The nanobody covers a patch of its target, a nucleotidyltransferase domain-containing protein from Cyanophyceae, where a helix bearing aromatic and polar side chains lies beside a leucine-rich strand. This surface offers hydrophobic groups to pack against, charges to pair with, and a stretch of backbone open to hydrogen bonding.

Target sequence: MTSAAAPPIEQRLQRMAAVIRQRIPAAEVRLFGSRARGTAGPKSDIDLLITAPDAWLEGHHRFEVLNQLWDELAQADVSLDLLLYSQQECVERRHWRSHVIGRAYREGRLLDGAL

Starting nanobody: QVQLVETGGGLVQPGGSLRLSCTASGFTFSNYYMNWVRQAPGKGLEWLSLISGDGGRTSYADSVKGRFTISRDNAKNTLYLQMNSLQPDDTAVYFCARAQDGYIGPDPELFDHWGQGTQVTVSS

In silico complex, binder last:
């Protein structure tokens, strides 16, 4: 028996990543924070870094994209933190020790969006 | 130059109400998520609420849900916090803060501009 009944939270995270990729083709979705570190409780936030292709993001307004994702992804039981950055911004900052992108790359894991 | 200025704080009795205002200048106010955060004496920052640029999306911390209402008037470049049913543990300095571009959420480290704060004191 694998992890029995892939926990409802993991299934939820993978569905969220799939939704994000449908709206942002070729996006990377990285879980970070306590759920990625393995220290999360049932009420812990869901922290997602969304890395969009540079060309795609140039054609879109970030808060408009985030608004649509928020409406589709909002959770009744836990807070959702969404970050949307370009590939270039992530490359430039992923090694920064005092930046949220750097933290997400150090402690985070990619969600592949398979249901 | 981005500026945020809070007003409307003061002394209020338990059970009372206050409305805080935050006047924004130096940026396109309607493009940004805005937040209220408070800091009680001797404590860390507590995020309270956020609102989207057009005012259509809001979220609240559990500690204030049902008692506080965030709103904005983009024609006046002003953010509001209506606070009802105030209790002594609501005593704090209240800040408005602008979310950095690309972020929706309650983490004050991701807010790029802050007002100087306004004191709210709830005491009999």
């Amino acid at each position: 028996m694998t992890s029995a009944a892939a926990p409802p939270i993991e299934q939820r995270l993978q569905r969220m990543a799939a939704v994000i990729r449908q709206r942002i083709p070729a996006a990377e979705v990285r879980l970070f924070g306590s759920r990625a570190r393995g220290t999360a409780g049932p009420k812990s936030d869901i922290d997602l870094l969304i890395t969009a292709p540079d060309a795609w993001l140039e054609g879109h307004h970030r808060f408009e994209v985030l608004n649509q994702l928020w409406d589709e992804l909002a959770q009744a039981d836990v807070s959702l933190d969404l970050l949307l950055y370009s590939q270039q911004e992530c490359v430039e900052r992923r090694h920064w020790r005092s930046h949220v992108i750097g933290r997400a790359y150090r402690e985070g894991r990619l969600l592949d969006g398979a249901l | 130059q981005v500026q945020l200025v809070e007003t409307g704080g003061g002394l209020v009795q338990p059970g009372g109400s206050l409305r805080l205002s935050c006047t924004a200048s130096g940026f396109t106010f309607s493009n940004y998520y805005m937040n209220w955060v408070r800091q009680a004496p001797g404590k860390g920052l507590e995020w309270l609420s956020l609102i989207s640029g057009d005012g259509g999306r809001t979220s609240y911390a559990d500690s204030v849900k049902g008692r506080f209402t965030i709103s904005r008037d983009n024609a006046k470049n002003t953010l509001y916090l209506q606070m009802n049913s105030l209790q002594p543990d609501d005593t704090a300095v209240y800040f408005c803060a602008r979310a950095q571009d690309g972020y929706i959420g309650p983490d004050p480290e991701l807010f790029d501009h802050w007002g100087q704060g306004t004191q709210v004191t709830v005491s009999s």

Residues are numbered sequentially along each chain, not by an antibody scheme. At the start, binder Tyr33 in CDR1 and Arg57 in CDR2 meet the target helix between Phe63 and Asp71, while CDR3 runs along the target strand from Asp81 to Tyr85. Nothing here is measured: all structures and outcomes are computed. Each mutant is made from, and compared with, the working design, meaning the best design so far.

## Mutant 1: G102Y

Problem: What happens when G102Y gives a CDR3 glycine an aromatic side chain?

Solution: Computed binding stays about level, so the working design keeps glycine. Both residues form a backbone hydrogen bond with target Leu84. The ring adds packing against target Arg62 and Tyr85, but binder Pro106 loses contact with target Asp81, which may offset that.

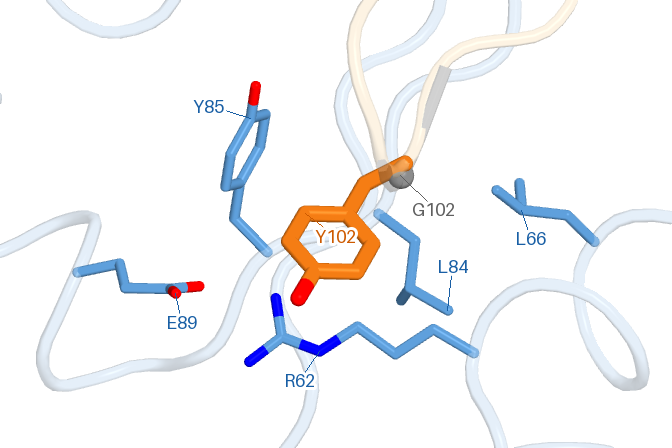
G102Y is shown with the old residue in gray, the new one in orange, and target residues including Arg62, Leu84 and Tyr85 in blue. These views use one predicted model apiece and draw its polar contacts as dashes; the text counts only contacts that most of the models share.

## Mutant 2: R57K

Problem: How does R57K, which exchanges one positive side chain for another in CDR2, fare?

Solution: It scores about the same and is not carried forward. Lysine still lies against target Asn67, Trp70 and Asp71, though without arginine's salt bridge to Asp71. In this background, the remaining contacts appear to suffice.

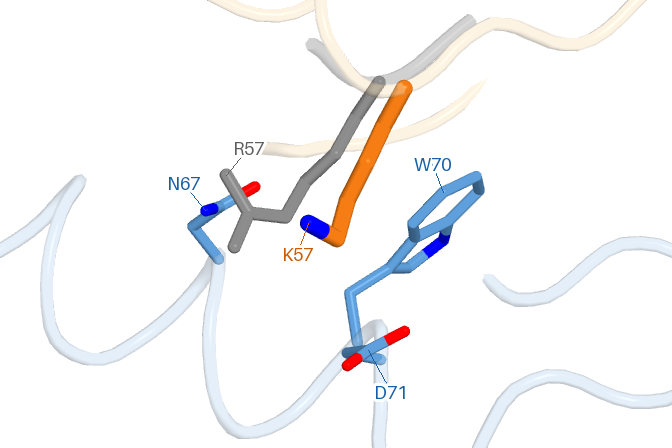
R57K is shown beside target Asn67, Trp70 and Asp71.

## Mutant 3: Y33T

Problem: What follows when Y33T trades a CDR1 ring for a short, branched side chain?

Solution: Computed binding goes down sharply, and tyrosine stays. Binder Tyr33 rests against target Phe63 and Asn67 and hydrogen-bonds to the latter. The mutant cannot be placed reliably on the target, so its contacts cannot tell us whether losing the ring or gaining threonine is responsible.

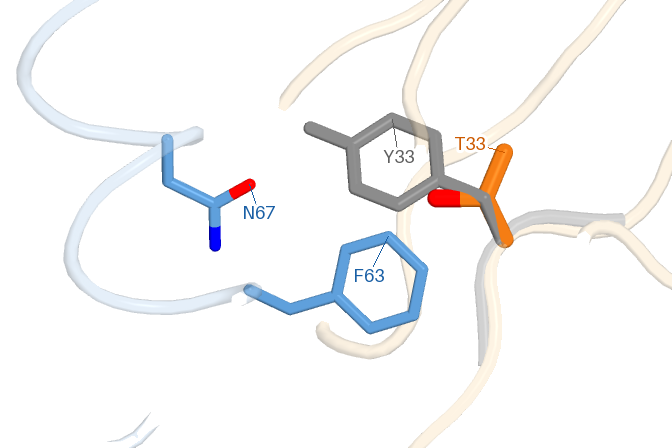
Y33T is laid onto the earlier design's pose, near target Phe63 and Asn67.

## Mutant 4: A99F

Problem: What does the added bulk of A99F do at the base of CDR3?

Solution: The calculation shows no clear preference, so alanine remains. Alanine grazes target Phe63, while phenylalanine finds no lasting partner. Elsewhere, binder Leu50 gains target Trp70, binder Pro106 shifts from target Asp81 to Ser79, and binder Arg57 loses its packing against target Asn67. These changes may cancel.

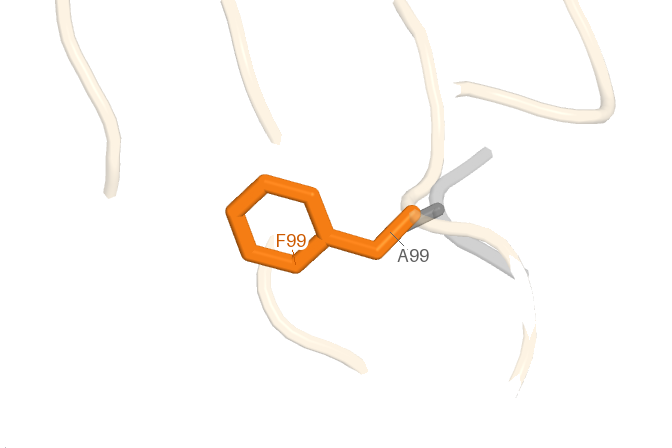
A99F is shown with no target residue close enough to be drawn.

## Mutant 5: D107N

Problem: D107N removes a negative charge from CDR3 while preserving shape; what is the effect?

Solution: The mutant is predicted to bind more tightly and becomes the working design. Aspartate forms a salt bridge with target Arg103, whereas asparagine only brushes Arg103 and target Asp81. A plausible reading is that removing a negative charge near the acidic Asp81 is worth more than the salt bridge.

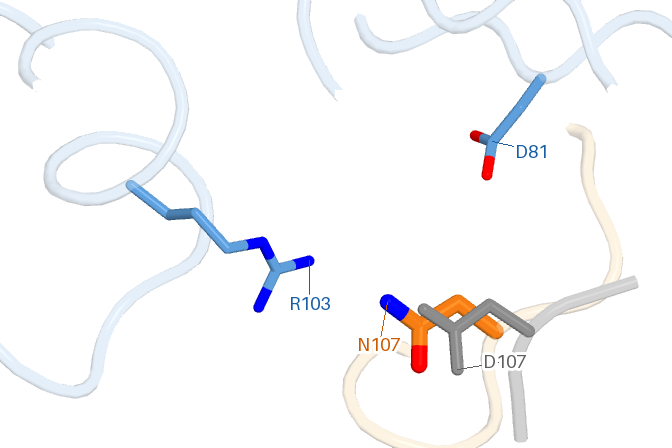
D107N is shown with target Asp81 and Arg103.

## Mutant 6: Y103W

Problem: How does the design respond when Y103W enlarges an aromatic side chain in CDR3?

Solution: It scores below the working design, which keeps tyrosine. Both rings hydrogen-bond to target Asp81 and pack against Asp81 and Leu83, but tryptophan exchanges target Leu82 for Val100. Nearby binder residues even gain contacts, so the contacts alone do not explain the decline.

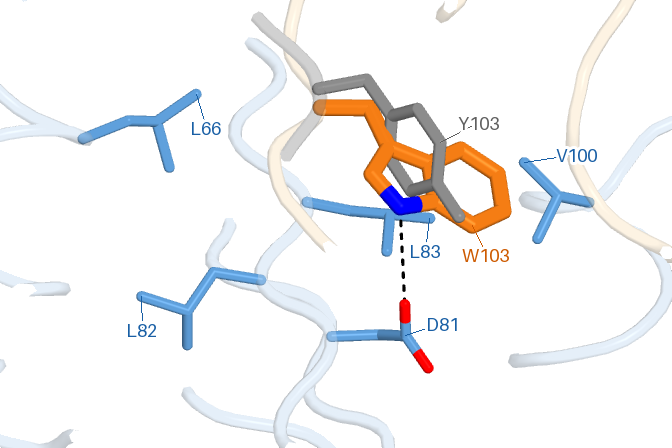
Y103W is shown among target Leu66, Asp81, Leu82, Leu83 and Val100.

## Mutant 7: Q100D

Problem: What comes of Q100D, which puts a shorter, acidic side chain in CDR3?

Solution: The replacement is disfavored by the calculation and is dropped. Glutamine and aspartate both hydrogen-bond to target Tyr85, so no lost contact accounts for this. The cost may lie in drawing a charged group partly out of water.

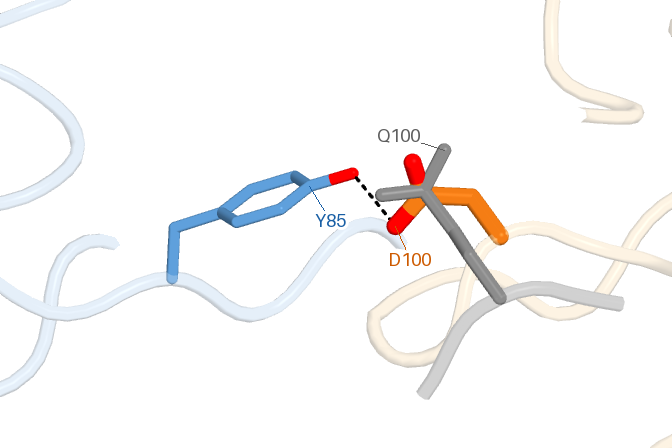
Q100D is shown next to target Tyr85.

## Mutant 8: L110T

Problem: Where does L110T, a smaller and more polar residue late in CDR3, leave the design?

Solution: It is predicted to bind much more weakly, so leucine is retained. Leucine nestles against target Leu83 and Val100, while threonine makes no consistent contact. Threonine probably lacks the reach and the nonpolar surface to cover this hydrophobic spot.

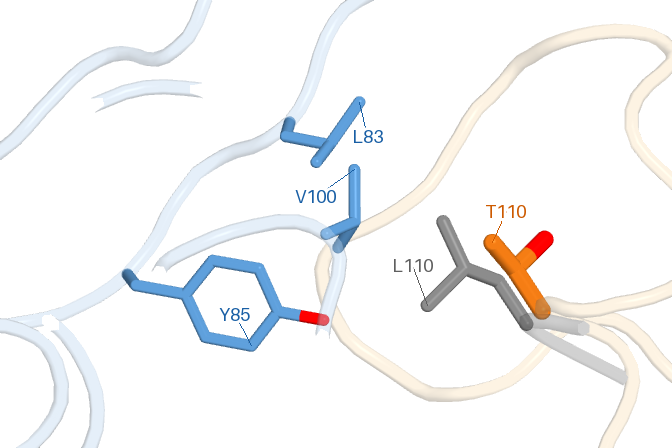
L110T is shown with target Leu83, Tyr85 and Val100.

## Mutant 9: E109S

Problem: What happens when E109S swaps a CDR3 glutamate for a small, neutral residue?

Solution: Computed binding hardly moves, and glutamate stays. Its salt bridge with target Arg103 disappears and serine finds no stable contact, while binder Arg57 gains packing against target Asp71. The bridge may be worth little, as is common for ion pairs exposed to water.

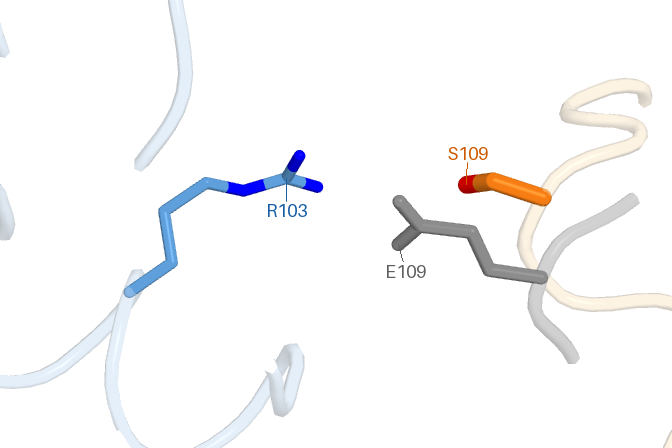
E109S is shown near target Arg103.

## Mutant 10: D101E

Problem: D101E lengthens an acidic CDR3 side chain by one carbon; how does it compare?

Solution: The two designs score about alike, and aspartate is kept. Either side chain leans on target Arg62. With the same charge and the same partner, the extra length seems to offer nothing new.

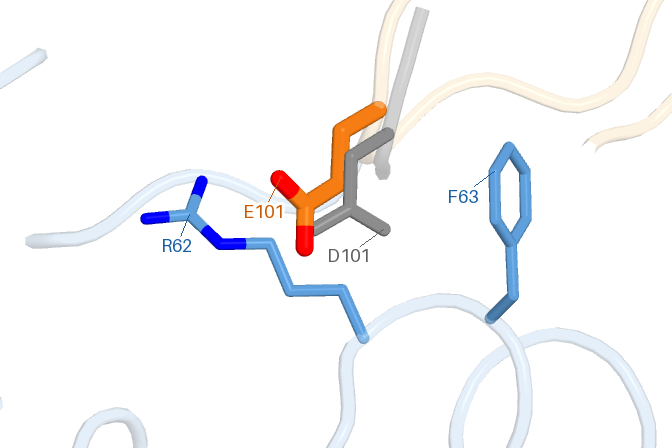
D101E is shown beside target Arg62 and Phe63.

## Mutant 11: R57K

Problem: How does R57K in CDR2 fare now that the binder carries Asn107?

Solution: Computed binding goes down, and arginine remains. Lysine preserves the salt bridge with target Asp71 and the contact with Asn67, but loses Trp70. Since the earlier lysine mutant keeps Trp70 and holds level, packing against that ring may be the difference.

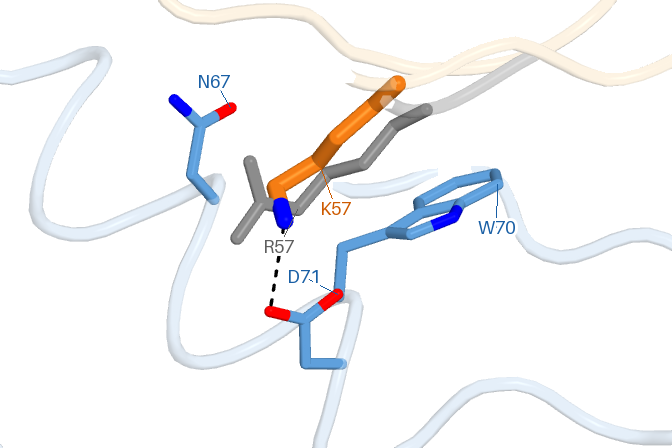
R57K is shown with target Asn67, Trp70 and Asp71.

## Mutant 12: G105K

Problem: What does G105K, a long positive side chain in place of a CDR3 glycine, do?

Solution: The mutant scores far below the working design and is set aside. Glycine makes only light contact with target Leu80 and Asp81, and the lysine mutant's position on the target is uncertain. There may be no room for a side chain, or the loop may need backbone angles that glycine adopts most easily.

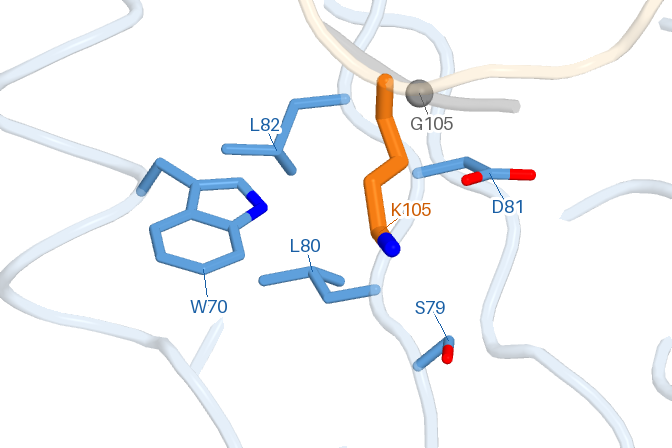
G105K is shown among target Trp70, Ser79, Leu80, Asp81 and Leu82.

## Mutant 13: R57T

Problem: What is the result of R57T, which makes this CDR2 residue short and neutral?

Solution: The calculation strongly disfavors it, so arginine stays. Arginine lies along target Asn67 and Trp70 and pairs with Asp71, whereas the threonine mutant yields no trustworthy model of the complex. Threonine is presumably too short to make those interactions.

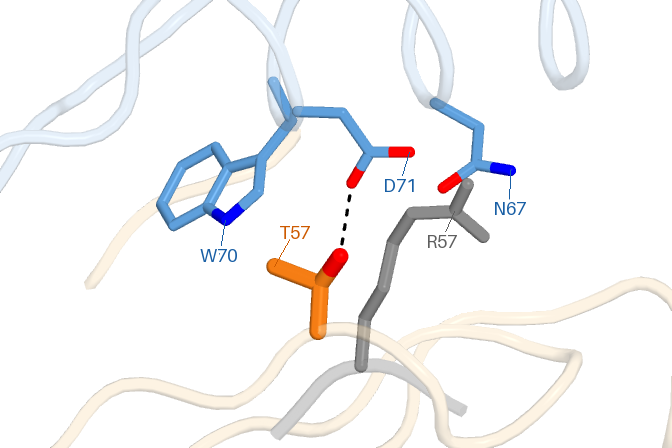
R57T is shown near target Asn67, Trp70 and Asp71.

## Mutant 14: R57N

Problem: How does an amide at the same CDR2 position, R57N, compare with arginine?

Solution: The mutant is predicted to bind more weakly and is not kept. Asparagine still touches target Trp70, but loses Asn67 and makes a hydrogen bond to Asp71 in place of the salt bridge. Binder Tyr33 also loses its packing against target Phe63. The amide seems to do only part of arginine's job.

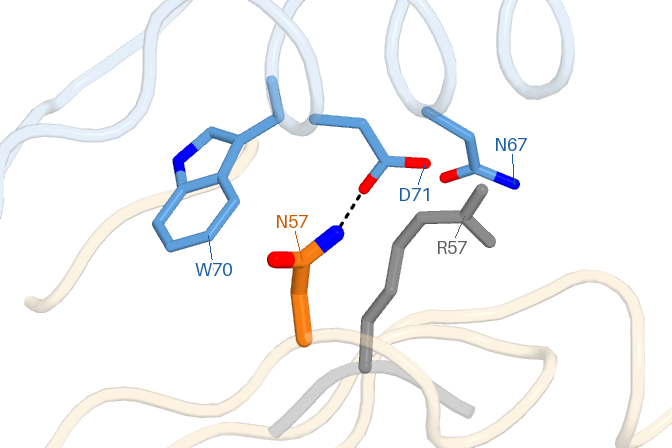
R57N is shown alongside target Asn67, Trp70 and Asp71.

## Mutant 15: G102Y

Problem: What does G102Y do in a CDR3 that now contains Asn107?

Solution: Computed binding goes up, and this mutant becomes the working design. The backbone hydrogen bond to target Leu84 persists, and the ring settles against target Arg62 and Phe63. In the starting background it meets Arg62 and Tyr85, and a contact is lost elsewhere. The different seating, with no such loss, may explain why the same replacement now helps.

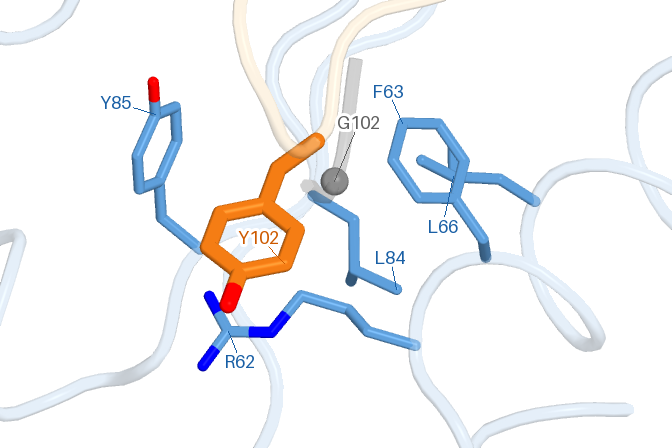
G102Y is shown among target Arg62, Phe63, Leu66, Leu84 and Tyr85.

## Mutant 16: G105M

Problem: What happens when G105M places a flexible, uncharged side chain in CDR3?

Solution: Predicted binding falls steeply, and glycine is retained. Glycine sits close to target Leu80 and Asp81, while the methionine mutant has no dependable placement. Because lysine fares similarly, crowding or backbone shape is a likelier cause than charge.

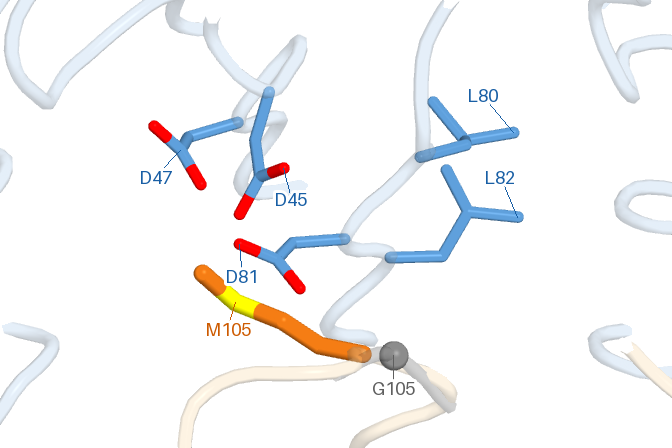
G105M is laid onto the earlier design's pose, near target Asp45, Asp47, Leu80, Asp81 and Leu82.

## Mutant 17: Y33S

Problem: How does the design fare when Y33S reduces the CDR1 tyrosine to a serine?

Solution: It scores far above the working design and takes its place. Tyrosine packs against target Phe63 and hydrogen-bonds to Asn67, whereas serine only skims Phe63. CDR2 takes over: binder Ser52 and Asp54 now press on Phe63, and Ser52 hydrogen-bonds to Asn67. Meanwhile binder Gln100 loses its hydrogen bond to target Tyr85, and binder Leu110 its contact with target Leu83.

Removing the ring may let CDR2 close onto the helix. Small size cannot be the whole story, since Y33T scores so poorly. Threonine's branch could matter, as could that mutant's lack of Asn107 and Tyr102, and these comparisons cannot separate the two.

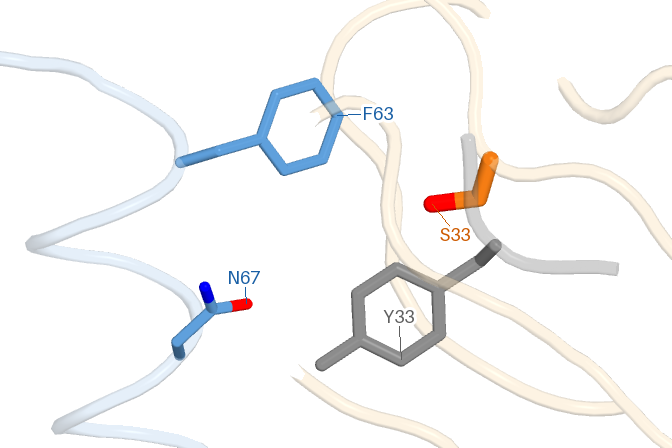
Y33S is shown beside target Phe63 and Asn67.

## Mutant 18: N107H

Problem: What follows when N107H replaces a CDR3 amide with an imidazole ring?

Solution: The mutant is heavily disfavored by the calculation, so asparagine stays. Asparagine lightly touches target Asp45, Asp47 and Asp81; histidine does the same with Asp45, Asp81 and Arg103. Farther away, binder Gln100 gains contacts with target Ser98, His99 and Val100, while binder Ser52 loses its hydrogen bond to target Asn67 and binder Arg57 its packing against Asn67 and Asp71. The larger ring may shift the binder and loosen CDR2's hold on the helix.

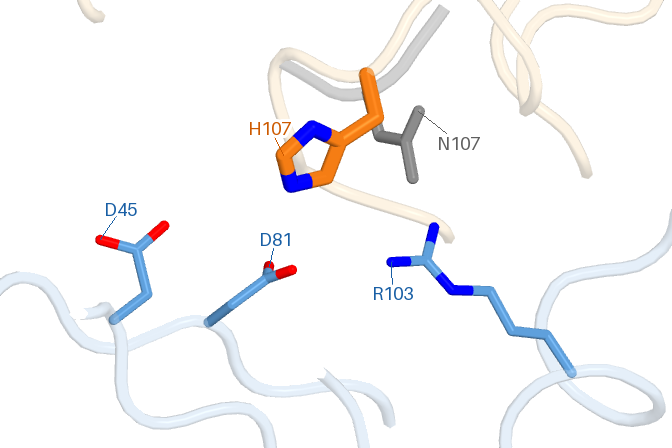
N107H is shown with the old binder laid onto the new pose, near target Asp45, Asp81 and Arg103.

## What the target wants

The best design overall is mutant 17, which carries D107N, G102Y and Y33S. It scores far above the start, and its interface is predicted with confidence.

Final nanobody: QVQLVETGGGLVQPGGSLRLSCTASGFTFSNYSMNWVRQAPGKGLEWLSLISGDGGRTSYADSVKGRFTISRDNAKNTLYLQMNSLQPDDTAVYFCARAQDYYIGPNPELFDHWGQGTQVTVSS

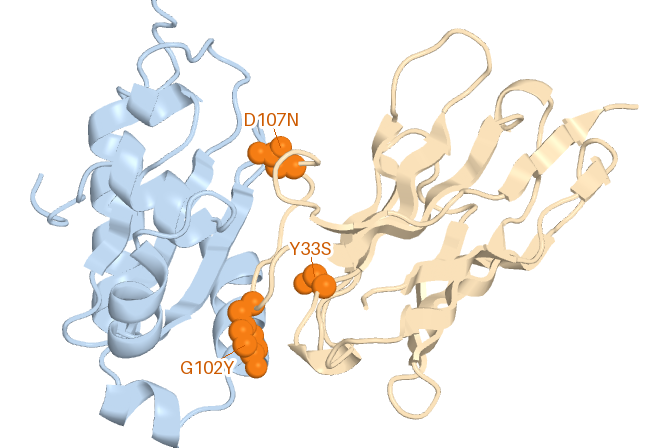
The whole final complex is shown with the target in pale blue, the binder in pale orange, and the side chains that differ from the start as orange spheres.

The predictions favor a CDR3 that pairs with the target strand, through backbone hydrogen bonds from binder Tyr102 to target Leu84 and from binder Ile104 to target Leu82. The same residues reach the target helix, Tyr102 against Arg62 and Phe63, and Ile104, which is never varied, against Phe63, Leu66, Asn67 and Trp70. Nearby, the calculation prefers tyrosine to tryptophan at binder position 103, facing target Asp81 and Leu83, and a hydrophobic leucine at 110, facing target Phe32 and Val100. At binder position 107, beside a cluster of target aspartates, it favors a small, neutral amide.

On the helix, the predictions favor arginine at binder position 57, long enough to lie against target Trp70 and charged to pair with Asp71. With Tyr102 and Asn107 present, they also favor serine at binder position 33, leaving binder Ser52 and Asp54 to engage target Phe63 and Asn67.

The binder replacements to avoid, by these predictions, are long side chains at Gly105, threonine at 57 or 110, histidine at 107, aspartate at 100 and, at least in the starting background, threonine at 33. Salt bridges to target Arg103 bring no evident computed benefit. What the calculation favors is a CDR3 fitted closely to the strand and a CDR2 seated against the aromatic face of the helix.